# Reading a minibinder interface on PAI 1

The starting design was an 81-residue minibinder against protease synthase and sporulation negative regulatory protein PAI 1 from Blautia. All structures and binding effects here came from computation, not experiment.

Target sequence: MNADITIRELTAEDYSEVSQGYQRLHKLHVEGRADIYKDMEQPLSLEEYVSMVQSREYITLAAESKEMFAGFLIAQRRTTPENPMLQRNTYFYIDALYVSDSYRRRGIGRALYTYLSGLAEEEKCSRIDLKVWDFNKDAVSFYKNMGFQMQCYNMEKRIKK

Starting binder: SRRRGEVKIFFPDLPDGTFILVPIPLPQGGVRLFYYFFDSAEDQLLRLDEAEFEAHRAIIGADLEAALARTARDAEEANRQ

The binder's first strand paired with the target's N-terminal strand, V7 and I9 making backbone hydrogen bonds to target I7 and I5. Its second and third strands covered the target helix spanning R110 to E122, and its fourth reached target N145 and M146. Each variant was compared with the reference, the best design so far, initially this one. All edits were to the binder.

## 1. I24Q + F38D

The edits were I24→Q + F38→D. I24 had rested against target Y115, G118 and L119, and F38 against target R110, N145 and M146. The pair was predicted to be severely damaging, and no reliable binding mode emerged. Both edits put polar groups in place of hydrophobic contacts, so either could have been responsible.

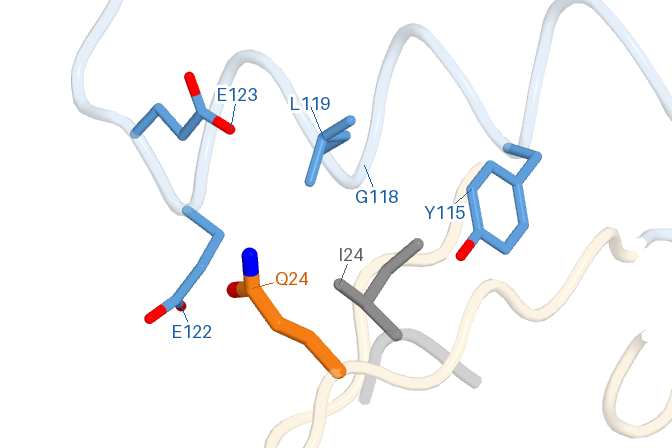
I24→Q laid onto the reference pose near target Y115, G118 and L119, with the old side chain gray, the new one orange and target residues blue. Each close-up shows one of several predicted models, with close polar atoms joined by dashes; the description keeps to bonds found in a majority of the models.

## 2. V22L + L45M

Before V22→L + L45→M, V22 touched target T114 and Y115, while L45 contacted target Y113, T114 and M146 and hydrogen-bonded to the N145 backbone. Heavy damage was predicted, with the binder's placement uncertain. Both replacements were hydrophobic, suggesting that shape mattered at one or both sites.

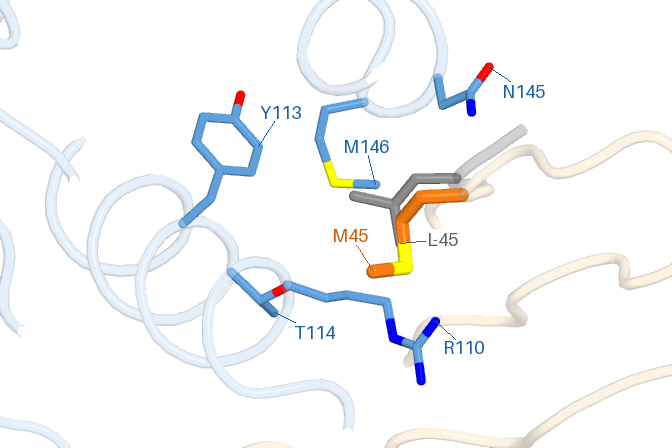
L45→M near target Y113, T114, N145 and M146.

## 3. E6F + Q44I

E6→F + Q44→I changed a glutamate lying against target T6 and R8 and a glutamine hydrogen-bonded to the target K144 backbone. This combination was predicted to be very damaging and gave no trustworthy complex. Either site may have been too exposed for a hydrophobic group.

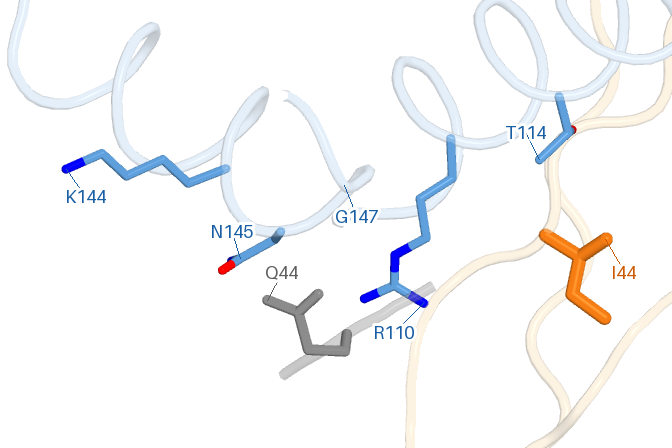
Q44→I laid onto the reference pose near target K144, N145 and G147.

## 4. E6S

E6→S shortened the side chain beside target T6 and R8. It was predicted to be tolerated, leaving the reference unchanged. Serine only grazed target T6, I7 and R8, and binder R3 lost contact with R8. The glutamate apparently contributed little.

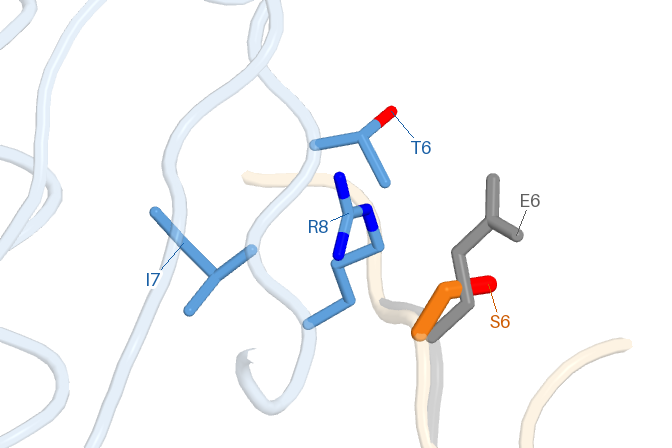
E6→S beside target T6, I7 and R8.

## 5. V7L

V7→L enlarged a residue that paired with the target I7 backbone and touched target I7 and Y115. Even this small edit was predicted to be severely damaging, and the binder could not be placed reliably. Valine's compact, β-branched shape suits strands, and leucine may have crowded the pairing.

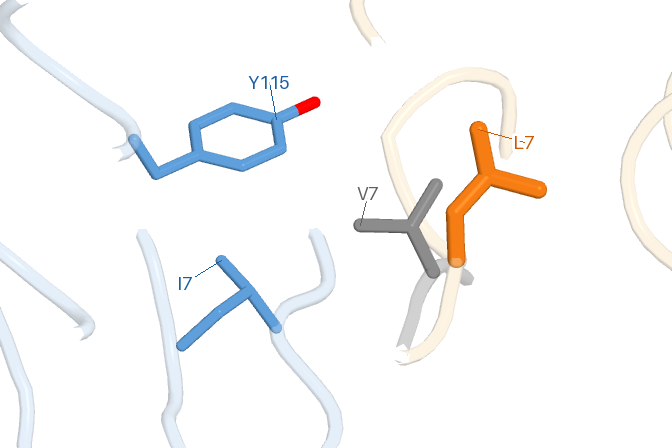
V7→L beside target I7 and Y115.

## 6. Q44F

Q44→F replaced the amide that bonded to the target K144 backbone. On its own, it was predicted to be highly damaging, with no dependable complex. A bulky, nonpolar ring probably suited this edge of the interface poorly.

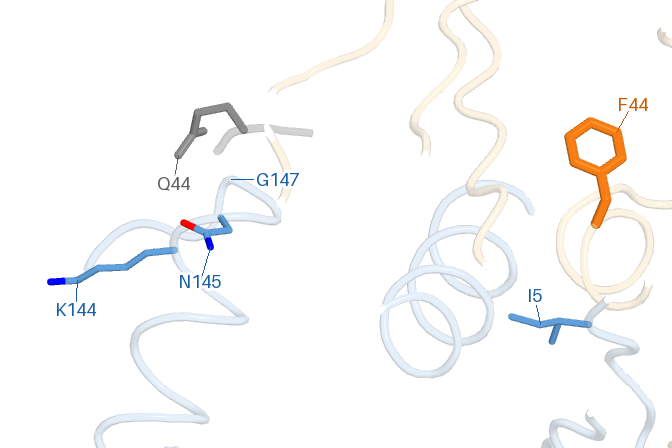
Q44→F laid onto the reference pose near target K144, N145 and G147.

## 7. F11L + Q44R

In F11→L + Q44→R, the outgoing phenylalanine had touched target I5 and A111, and the glutamine the target K144 backbone. The pair was predicted to be advantageous and became the reference. L11 kept the I5 contact and formed a backbone hydrogen bond with target A3, while R44 merely brushed target N145. Longer strand pairing may have helped, though neither edit could be credited alone. The K144 bond was evidently dispensable.

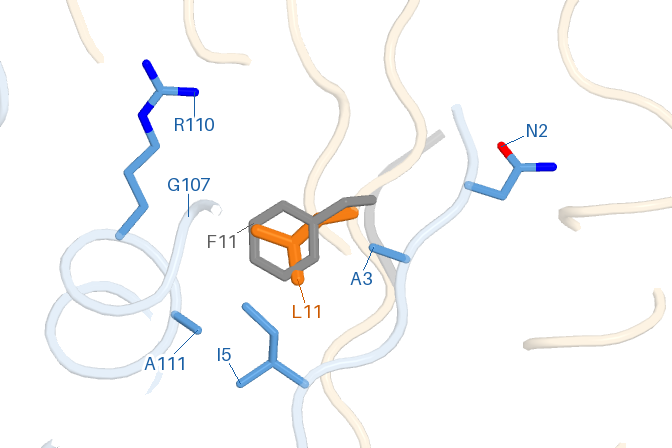
F11→L near target A3, I5 and A111.

## 8. E6K + L45A

E6→K + L45→A reversed the charge beside target T6 and R8 and trimmed the leucine touching target Y113, T114 and M146. The prediction was strongly damaging. K6 formed a salt bridge with target E64 but sat near positively charged target R8. A45 kept its backbone bond to target N145 and its M146 contact but lost Y113 and T114, and binder L11 lost its bond to target A3. Repulsion, reduced packing or both could explain the result.

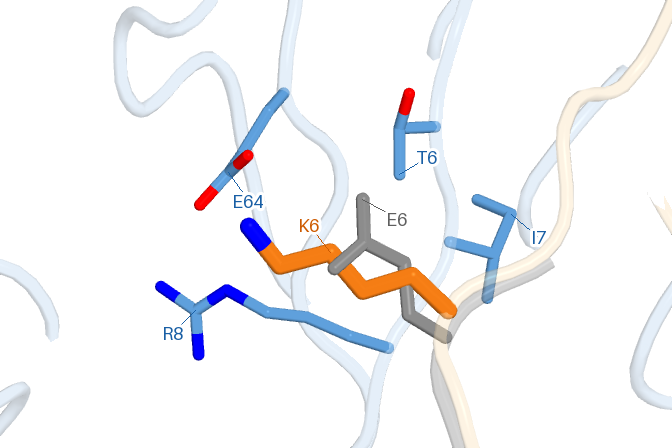
E6→K near target T6, R8 and E64.

## 9. P12F

P12→F replaced a first-strand proline that had only skimmed target M1 and N2. The edit was predicted to be strongly advantageous and joined L11 and R44 in the reference. F12 lay against target N2, and binder I9 gained contact with target Y115, although the second strand lost some helix contacts. Proline lacks a backbone NH and fits strands poorly, so removing it may have mattered as much as adding the ring.

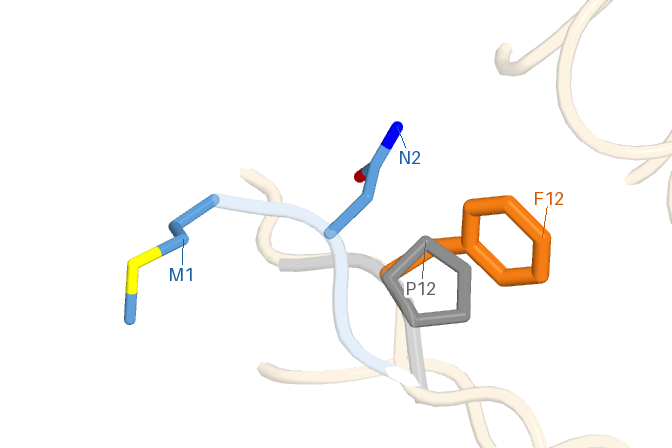
P12→F beside target M1 and N2.

## 10. F10L + L26F

F10→L + L26→F altered residues touching target D4 and E122, respectively. Together they were predicted to be badly damaging. Both new side chains kept the same partners, so the contacts did not explain the loss or show which edit caused it.

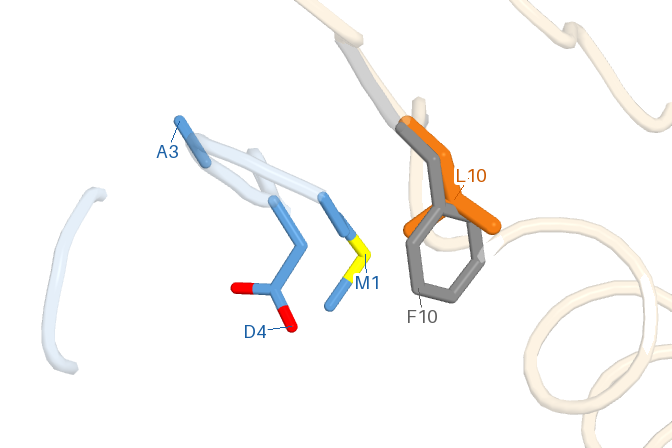
F10→L near target M1, A3 and D4.

## 11. K8R + L11F

Before K8→R + L11→F, K8 made a salt bridge with target D4 and a hydrogen bond to target T6, while L11 bonded to target A3 and touched I5. The variant was predicted to be tolerated, without displacing the reference. Arginine made only glancing contact with target D4, I5 and T6. F11 retained the A3 backbone bond, showing that it did not require leucine, and also reached target R110 and A111. Gains and losses may have cancelled.

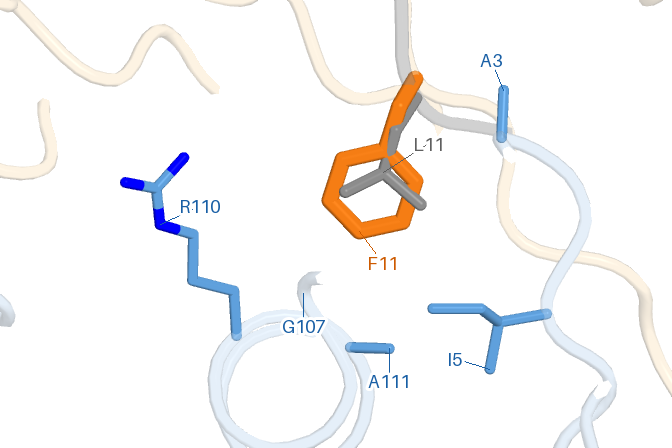
L11→F near target A3, I5, R110 and A111.

## 12. F34E

F34→E exchanged a ring lying over target G118 and E121 for an acid. Severe damage was predicted. E34 sat close to negatively charged target E122, and binder V22 and I24 lost helix contacts. Charge repulsion probably compounded the loss of a ring covering the flat surface at the glycine.

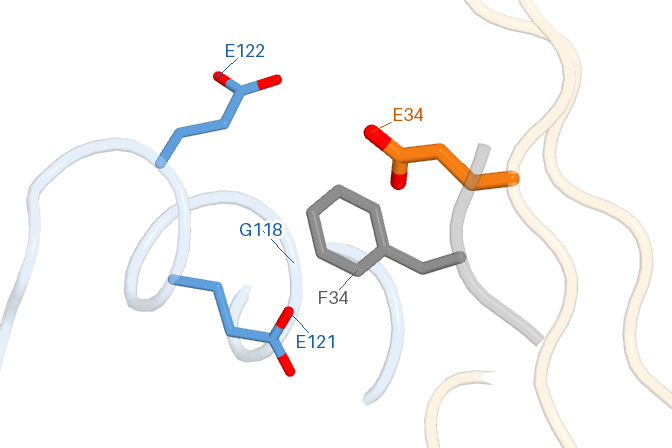
F34→E near target G118, E121 and E122.

## 13. K8R + R44F

K8→R + R44→F changed the lysine bonded to target D4 and T6 and the arginine lightly touching target N145. The pair was predicted to be very damaging, and no credible binding mode remained. F44 was the likelier cause, since it had been damaging alone, whereas K8→R had appeared in a tolerated variant.

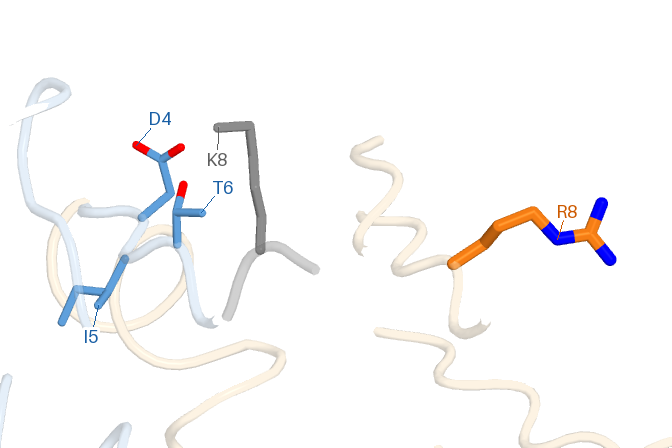
K8→R laid onto the reference pose near target D4, I5 and T6.

## 14. F10Y

F10→Y added a hydroxyl to the ring resting against target D4. The prediction was essentially no change, so the edit was tolerated but not kept. Tyrosine retained the D4 contact, and its hydroxyl apparently added little.

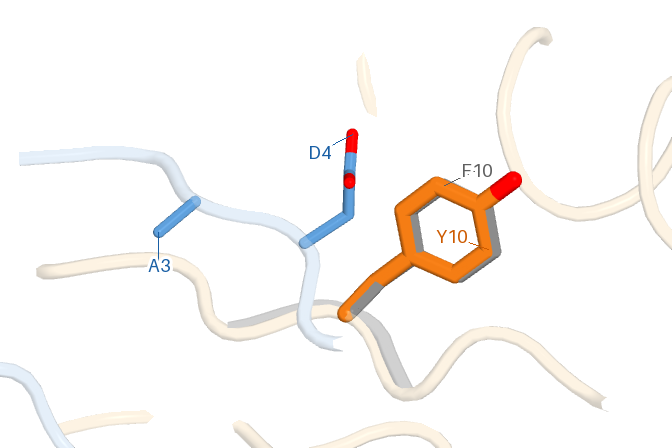
F10→Y beside target A3 and D4.

## 15. I20H

I20→H put a polar ring in place of an isoleucine touching target R110. It was predicted to be tolerated, and the reference stood. H20 kept that contact and added a hydrogen bond to R110, but binder I9 lost target Y115 and binder D13 lost a bond to target M1, perhaps offsetting the gain.

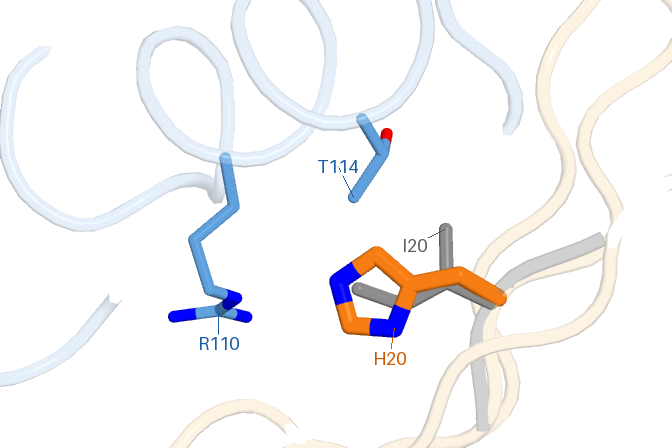
I20→H near target R110 and T114.

## What the predictions favored

The best design came from variant 9 and carried F11→L + P12→F + Q44→R. Its interface was modelled with confidence, and its predicted binding was far better than the start's.

Final binder: SRRRGEVKIFLFDLPDGTFILVPIPLPQGGVRLFYYFFDSAEDRLLRLDEAEFEAHRAIIGADLEAALARTARDAEEANRQ

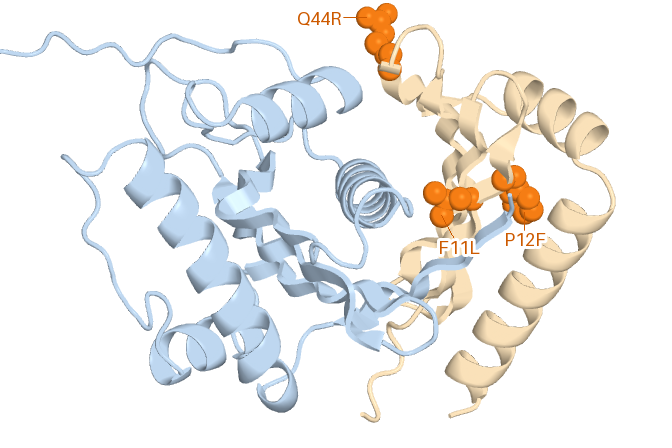
The final complex, with the target pale blue, the binder pale orange and side chains differing from the start as orange spheres.

The predictions favored an extended strand pairing, with binder V7, I9, L11 and D13 bonded to the backbone of target I7, I5, A3 and M1. Valine was preferred to leucine at binder position 7, and phenylalanine to proline at 12. Position 10 accepted either aromatic tried, 6 accepted serine and 20 accepted histidine.

Over the target helix and its neighbor M146, the favored design kept hydrophobic binder residues V22, I24, L26, F34, F38 and L45, although only F34 was tested alone. Binder Y36 hydrogen-bonded to target S117, and binder R32 and R47 formed salt bridges with target E122 and E121. The predictions argued for a long polar side chain at binder position 44, and against phenylalanine there, an acid at 34, or assuming that one hydrophobic residue could stand in for another.